# Supplementary Note: Sequential Edits to a Nanobody Against a DUF5675 Domain-Containing Protein

The target is a DUF5675 domain-containing protein.

Target sequence: MIRDEIHSGCILSTLTVKGATFQILERPWLDNRPKVSCIPAGVYEATFLERSSSGKYKNVYWLQDVPDRTGILIHNGNIVTHTQGCLLIGDRRGWLSGKPAVLNSRSALHVFTELLNREPLRLTIQGEH

Starting nanobody (VHH), the first incumbent: QVQLQESGGGLVQAGGSLRLSCAGSGRTFSIKTMAWFRQAPGKEREFVSSIGLSSLRTVYRDSVKGRFTIARDNAANAVYLQMNSLKPEDTAVYYCAADVAGDPDDYWGQGTQVTVSS

Structure prediction before any mutation:
Amino acid sequence: MIRDEIHSGCILSTLTVKGATFQILERPWLDNRPKVSCIPAGVYEATFLERSSSGKYKNVYWLQDVPDRTGILIHNGNIVTHTQGCLLIGDRRGWLSGKPAVLNSRSALHVFTELLNREPLRLTIQGEH
Amino acid sequence: QVQLQESGGGLVQAGGSLRLSCAGSGRTFSIKTMAWFRQAPGKEREFVSSIGLSSLRTVYRDSVKGRFTIARDNAANAVYLQMNSLKPEDTAVYYCAADVAGDPDDYWGQGTQVTVSS
Repeated sequence: MIRDEIHSGCILSTLTVKGATFQILERPWLDNRPKVSCIPAGVYEATFLERSSSGKYKNVYWLQDVPDRTGILIHNGNIVTHTQGCLLIGDRRGWLSGKPAVLNSRSALHVFTELLNREPLRLTIQGEH
Repeated sequence: QVQLQESGGGLVQAGGSLRLSCAGSGRTFSIKTMAWFRQAPGKEREFVSSIGLSSLRTVYRDSVKGRFTIARDNAANAVYLQMNSLKPEDTAVYYCAADVAGDPDDYWGQGTQVTVSS
């Protein structure tokens, strides 16, 4: 995953896995502040999560051992207000209501989880810290 | 499950001090990070400070550095926010939040009002 489009209000990234390409939207870097910052660059293990304890998240990937953070998921959503530091997945970049966005997020998440066969993955995040 | 309770809010003159406390109950040994946020009327909720409960690493928004101090209470289930040199722009409802290990859901307190008069 390469953070390659930096805005004052969000980050867009290219994610390549098993020859497929996805687009990721994150919050900007704000010193790893809980709920408002993207996470540090680095290598993370992620596991498939069928359902969160509250039921809010279903069929998502859950990043492990993020420094001073918990609950960092790869899940559906389109714009920065849909995340508190999670990775929003889409199949292409665009604009919604004048904000940078990832599009077709539900479909992209489904394709992503099926491509990985719900197996654990190792995610390398590069750029912007 | 984790529940959070803020305390210590109130009315204070500009230049004064307050100490906020956030007490956790339930599975508190699972809390990895605790943070303070604030929200003034008509404004978005904003980050104030955070502390990693194992790492003890602290983070502050720039406007409160040198005035506010976040620390872990040695009683193990609480953090406090010491707010010194208070300004009218610090007036807000202050919320405590927790990141809990093994739980991707968010945990928030109900908030405590801080009012700084000129």

Structures and changes in binding alike are computed, the latter by a model that scores predicted interfaces; nothing here is measured. Residues are numbered sequentially along each chain.

## 1. Leu56Gly/Gly102Tyr

This mutant joins two edits to the starting nanobody. Leu56, in CDR2, has no steady contact with the target. Gly102, in CDR3, makes only slight contact with target Trp62.

Let's talk about Leu56Gly/Gly102Tyr: it is predicted to hurt binding to the target, and the incumbent stays. The mutant's interface is not modelled confidently, so its contacts cannot be read. The old contacts offer little explanation, and the two edits cannot be separated.

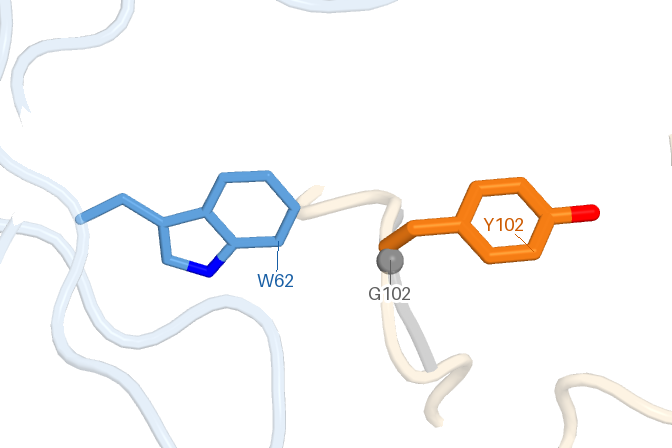
Close-up of the binder edit Gly102Tyr near target Trp62, with the old side chain in gray, the new one in orange and the target's residues in blue. These views use one predicted model apiece and draw its polar contacts as dashes; the description keeps to bonds found in a majority of the models.

## 2. Ser50Glu/Gly52Ala

Both edits fall in CDR2 of the starting nanobody. Ser50 packs against target Pro34, while Gly52 only grazes target Asp68.

The likely outcome for Ser50Glu/Gly52Ala is a binder much looser than the incumbent, which is retained. No reliable interface is predicted for the mutant. One possible reason is that Glu50 puts a charge where a small side chain had rested against nonpolar Pro34, though the share owed to Gly52Ala is unknown.

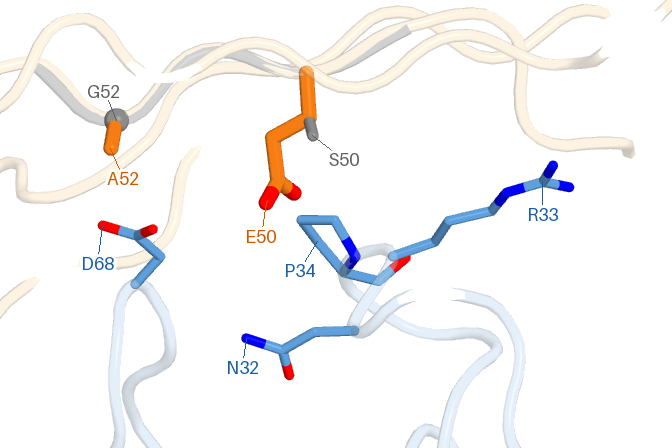
Close-up of Ser50Glu and Gly52Ala, laid onto the earlier design's pose, with target Asn32, Arg33, Pro34 and Asp68.

## 3. Gly52Ser/Val100Leu

Here a CDR2 edit is paired with one in CDR3. Gly52 again starts from its slight contact with target Asp68. Val100 hydrogen-bonds to target Thr70 through its own backbone.

For the Gly52Ser/Val100Leu mutant, the predicted strength of binding shrinks, and the incumbent is unchanged. The model gives no trustworthy pose. Leucine still has a backbone that could make the Thr70 bond, so the contacts do not explain the loss, nor do they show which edit matters more.

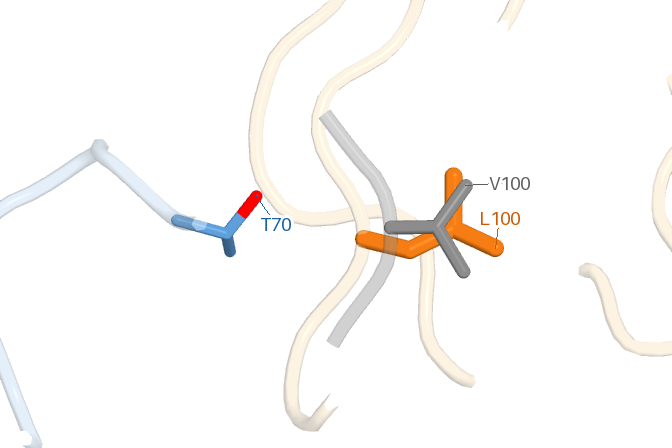
Close-up of the binder edit Val100Leu with target Thr70.

## 4. Lys32Leu

Lys32 sits in CDR1 of the starting nanobody. Its side chain hydrogen-bonds to the backbone of target Val66 and Arg69, and it packs against target Asp68 and Thr70.

Lys32Leu against the target: strongly unfavorable, by prediction. The incumbent stays. The new interface is too uncertain to interpret, but leucine is nonpolar and cannot replace lysine's side-chain hydrogen bonds, which probably accounts for much of the loss.

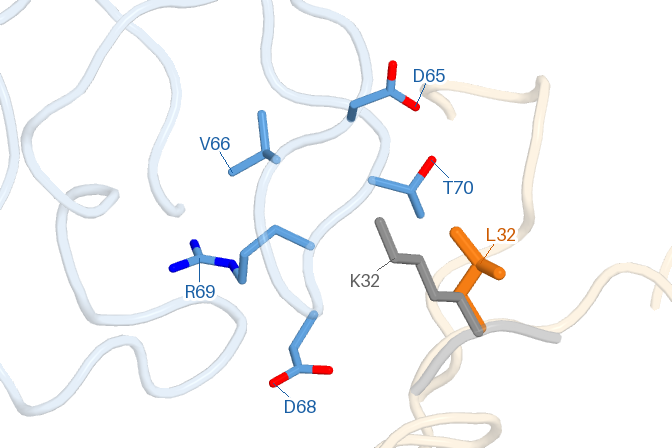
Close-up of the binder edit Lys32Leu with target Asp65, Val66, Asp68, Arg69 and Thr70.

## 5. Ala35Phe

Ala35 lies in CDR1 of the starting nanobody and has only slight contact with target Pro34. The edit exchanges its small methyl group for a large aromatic ring.

When Ala35Phe is applied, contact with the target should weaken greatly, according to the model, so the incumbent is kept. The mutant has no dependable predicted pose. The ring may simply be too bulky for this spot.

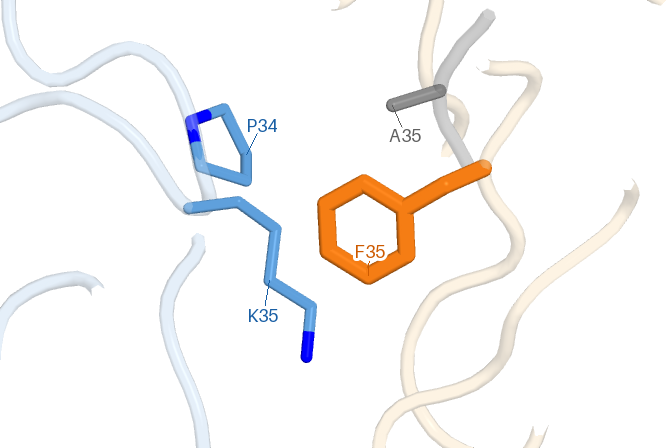
Close-up of the binder edit Ala35Phe with target Pro34 and Lys35.

## 6. Asp99Glu/Gly102Tyr

Both edits are in CDR3 of the starting nanobody. Asp99 forms a salt bridge with target Lys35, hydrogen-bonds through its side chain to the backbone of target Thr70, and packs against Thr70. Gly102 is again at the edge of target Trp62.

With Asp99Glu/Gly102Tyr, the predicted association of this binder with the target seems to improve. Both edits are carried forward in a new incumbent. Glu99 keeps its Thr70 contacts but now pairs with target Arg69 instead of Lys35, while Tyr102 still makes only slight contact with Trp62. Elsewhere, binder Pro104 gains packing on target Gly71 and binder Asp105 loses a hydrogen bond to target Ser53. Glutamate's longer acidic side chain may help it reach Arg69, but neither edit is isolated.

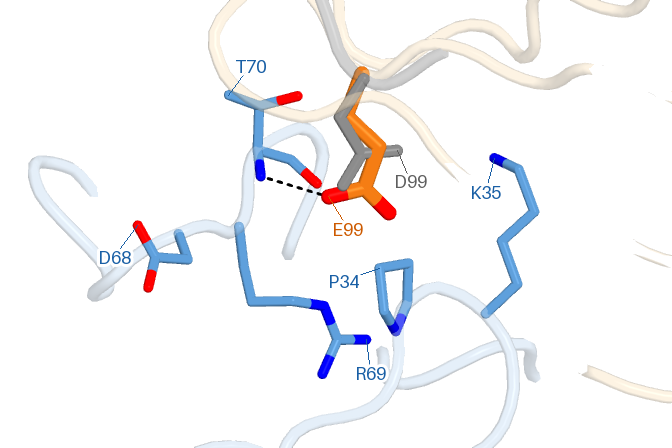
Close-up of the binder edit Asp99Glu with target Pro34, Lys35, Asp68, Arg69 and Thr70.

## 7. Asp106Leu

Asp106, in CDR3 of the new incumbent, forms a salt bridge with target Lys35. The edit replaces its acidic side chain with a nonpolar one.

Let's talk about Asp106Leu: it is predicted to hurt binding to the target badly, and the incumbent remains. The mutant's pose is not confident. Leucine has no charge to pair with Lys35, which is the likely reason.

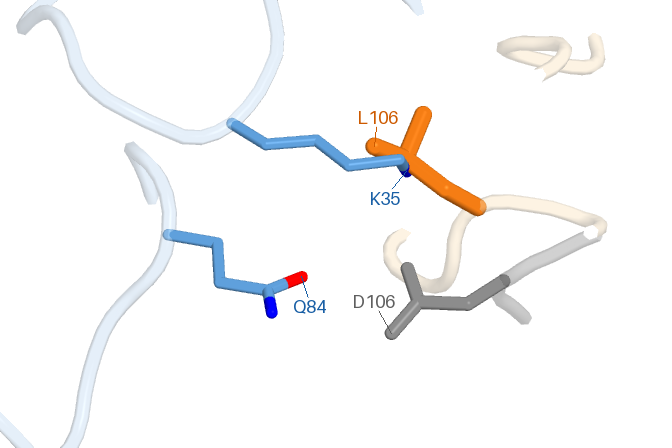
Close-up of the binder edit Asp106Leu, laid onto the earlier design's pose, with target Lys35 and Gln84.

## 8. Arg57Pro

Arg57 belongs to CDR2. In the incumbent it forms a salt bridge with target Asp68.

The likely outcome for Arg57Pro is a binder far looser than the incumbent, which is not replaced. The mutant's contacts cannot be assigned with confidence. Proline is uncharged, so the salt bridge to Asp68 cannot form, and this probably contributes.

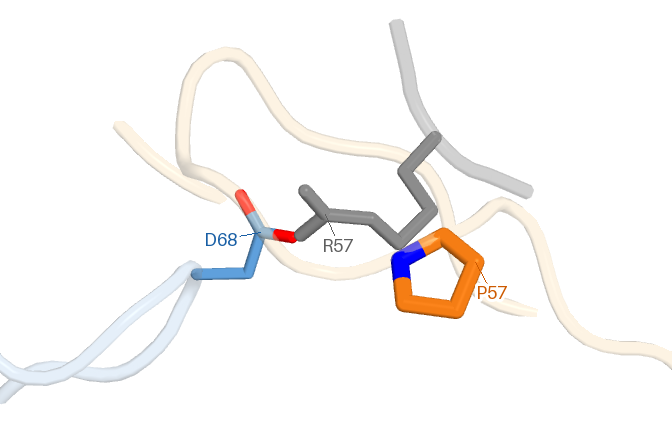
Close-up of the binder edit Arg57Pro, laid onto the earlier design's pose, with target Asp68.

## 9. Ser55Gly

Ser55, also in CDR2, hydrogen-bonds to target Asp68 in the incumbent. The edit removes its side chain.

For the Ser55Gly mutant, the predicted strength of binding shrinks sharply, and the incumbent holds its place. The interface is not resolved with confidence. Glycine has no hydroxyl group with which to replace serine's bond to Asp68, a plausible cause.

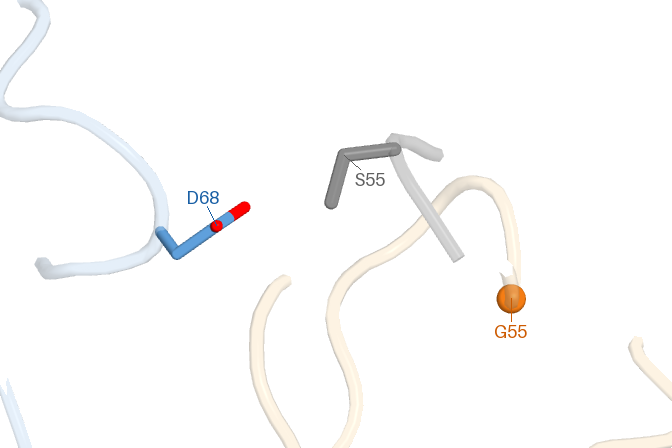
Close-up of the binder edit Ser55Gly, laid onto the earlier design's pose, with target Asp68.

## 10. Ala35Glu

This edit returns to CDR1, where the incumbent's Ala35 has slight contact with target Pro34. It introduces an acidic side chain.

Ala35Glu against the target: favorable, by prediction. The edit joins Asp99Glu and Gly102Tyr in the new incumbent. Glu35 packs against Pro34 and forms a salt bridge with target Lys35. Around it, binder Glu99 shifts its salt bridge from target Arg69 to Lys35, and binder Asp106 loses its own to Lys35. The likely benefit is a negative charge placed beside a positive one.

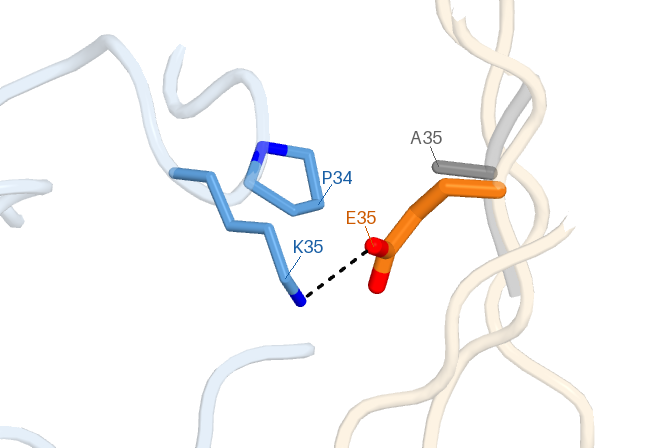
Close-up of the binder edit Ala35Glu with target Pro34 and Lys35.

## 11. Glu99Tyr/Asp103Pro

Both edits are in CDR3. Glu99 now forms a salt bridge with target Lys35, hydrogen-bonds through its side chain to the backbone of target Thr70, and packs on target Pro34, Arg69 and Thr70. Asp103 hydrogen-bonds to target Ser53.

When Glu99Tyr/Asp103Pro is applied, contact with the target should weaken greatly, in the model's estimate, so the incumbent stays. No firm pose emerges. The pair removes two acidic side chains, including the one bridged to Lys35, but the result does not divide the blame.

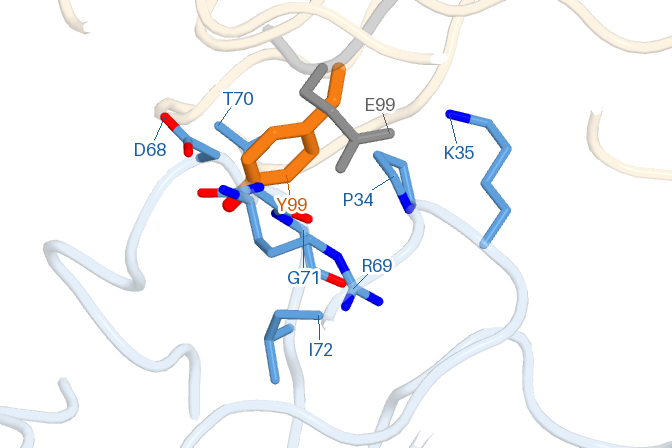
Close-up of the binder edit Glu99Tyr, laid onto the earlier design's pose, with target Pro34, Lys35, Asp68, Arg69, Thr70, Gly71 and Ile72.

## 12. Arg57Leu

Arg57 in CDR2 still holds its salt bridge with target Asp68. This edit substitutes a nonpolar side chain of moderate size.

With Arg57Leu, the predicted association of this binder with the target seems to deteriorate severely, and the incumbent is retained. The model commits to no clear interface. As with proline, leucine lacks the positive charge needed to pair with Asp68.

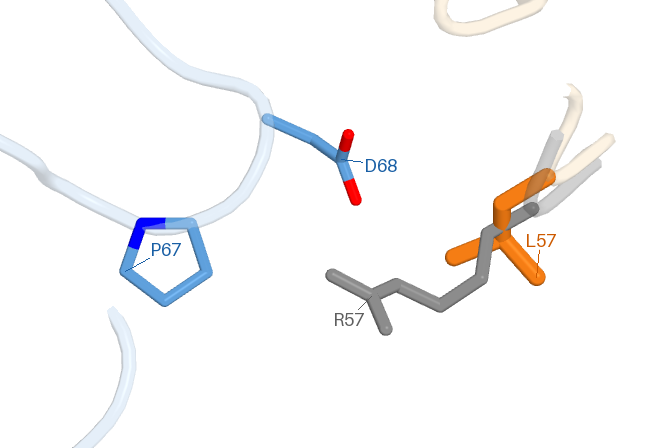
Close-up of the binder edit Arg57Leu with target Pro67 and Asp68.

## 13. Ala101Tyr

Ala101, in CDR3, makes slight contact with target Trp62 and Thr70. The edit replaces it with a large aromatic residue that also carries a hydroxyl group.

Let's talk about Ala101Tyr: it is predicted to help binding to the target, and it is carried into the new incumbent. Yet Tyr101 touches Trp62 and Thr70 just as lightly as alanine did, and binder Asp106 loses a hydrogen bond to target Gln84. The listed contacts do not explain the gain.

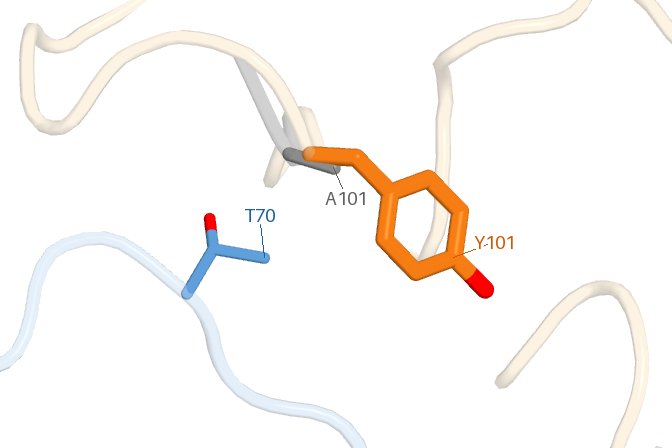
Close-up of the binder edit Ala101Tyr with target Thr70.

## 14. Glu35Ala/Glu99Asp

This mutant returns two positions to their starting residues. Glu35, in CDR1, packs on target Pro34 and forms a salt bridge with target Lys35. Glu99, in CDR3, also bridges Lys35, packs on target Thr70 and hydrogen-bonds through its side chain to that residue's backbone.

The likely outcome for Glu35Ala/Glu99Asp is a binder looser than the incumbent, which keeps both glutamates. Ala35 still packs on Pro34 but loses the salt bridge. Asp99 keeps its bridge and packing but not the hydrogen bond. Binder Asp106 regains a salt bridge with Lys35, evidently without making up the difference. The lost polar contacts may explain the decline, though the edits are not separated.

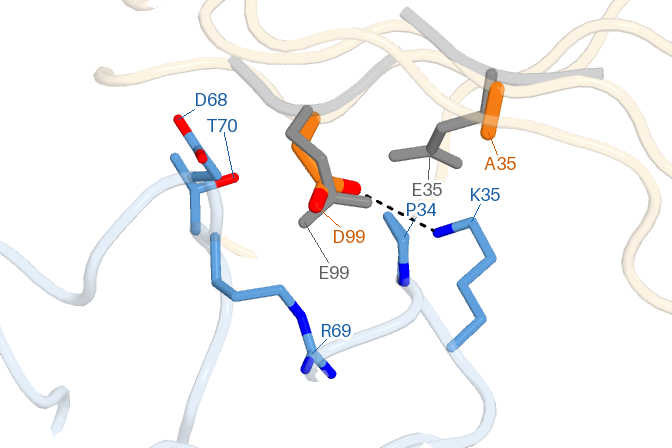
Close-up of the binder edits Glu99Asp and Glu35Ala with target Pro34, Lys35, Asp68, Arg69 and Thr70.

## 15. Asp103Asn

Asp103, in CDR3, hydrogen-bonds to target Ser53. The edit removes its negative charge while keeping a polar side chain of similar size.

For the Asp103Asn mutant, the predicted strength of binding persists, about level with the incumbent, which is kept. Asn103 retains the Ser53 hydrogen bond and adds packing there. Binder Asp106 gains packing and a salt bridge with target Lys35, while binder Asp105 loses a hydrogen bond to target Ser52. Polarity, rather than charge, may be what matters at position 103.

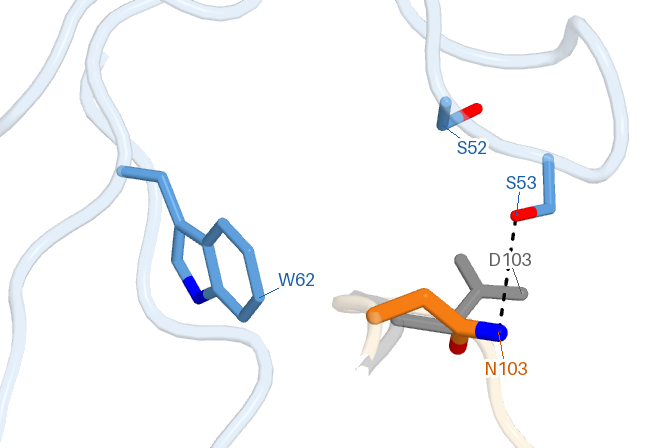
Close-up of the binder edit Asp103Asn with target Ser52, Ser53 and Trp62.

## 16. Arg57Tyr

Arg57 in CDR2 again begins with its salt bridge to target Asp68. Tyrosine offers an aromatic ring and a hydroxyl group, but no positive charge.

Arg57Tyr against the target: strongly unfavorable, by prediction. The incumbent stands. Tyr57 only skims target Asp31 and Asp68, so its size and polarity do not appear to compensate for the missing salt bridge.

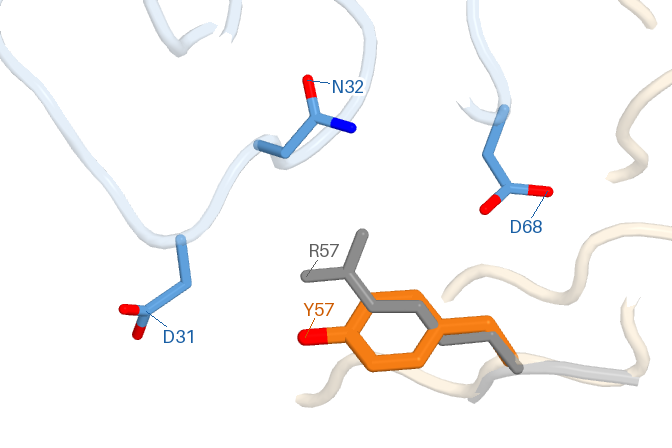
Close-up of the binder edit Arg57Tyr with target Asp31, Asn32 and Asp68.

## Final design

The overall best is the incumbent from mutant 13, which carries Ala35Glu, Asp99Glu, Ala101Tyr and Gly102Tyr. Its predicted binding is far stronger than that of the starting nanobody, and its interface is modelled with confidence.

Final sequence: QVQLQESGGGLVQAGGSLRLSCAGSGRTFSIKTMEWFRQAPGKEREFVSSIGLSSLRTVYRDSVKGRFTIARDNAANAVYLQMNSLKPEDTAVYYCAAEVYYDPDDYWGQGTQVTVSS

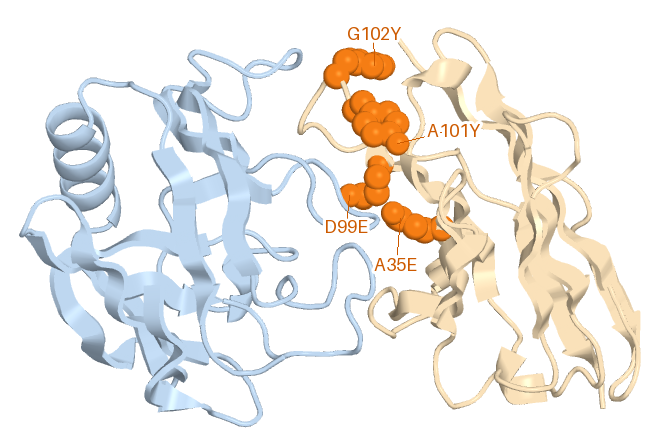
The whole final complex, with the target in pale blue, the binder in pale orange and the side chains that differ from the start as orange spheres.

## What this target wants from a binder

The predictions favor a binder that matches the target's charges. Near target Lys35, they favor an acid at binder position 35: glutamate alone improves on alanine, whereas phenylalanine is far worse. An acid also suits position 99, where glutamate appears in every improved design, but its advantage over aspartate is never tested alone. Asp106 is best kept acidic; leucine is strongly disfavored there, though that test precedes Glu35, and Asp106 has no listed contact in the final design.

Near target Asp68, position 57 needs arginine's positive charge: proline, leucine and tyrosine all fare far worse. Ser55 should keep its hydroxyl group, and Lys32 its polar, hydrogen-bonding side chain.

Position 103 accepts aspartate or asparagine, both of which can bond to target Ser53. Proline there is tested only alongside Glu99Tyr, so its own effect is unclear. Tyrosine at position 101 is favored for reasons the contacts do not show. Tyrosine at 102 appears in one losing pair and one winning pair, so its own value stays open.

The main things to avoid are nonpolar replacements at the charged positions 32, 57 and 106, and a bulky aromatic at 35. Caution also suits Ser50, Gly52, Leu56 and Val100, whose edits lose only in combination, leaving no single change clearly at fault.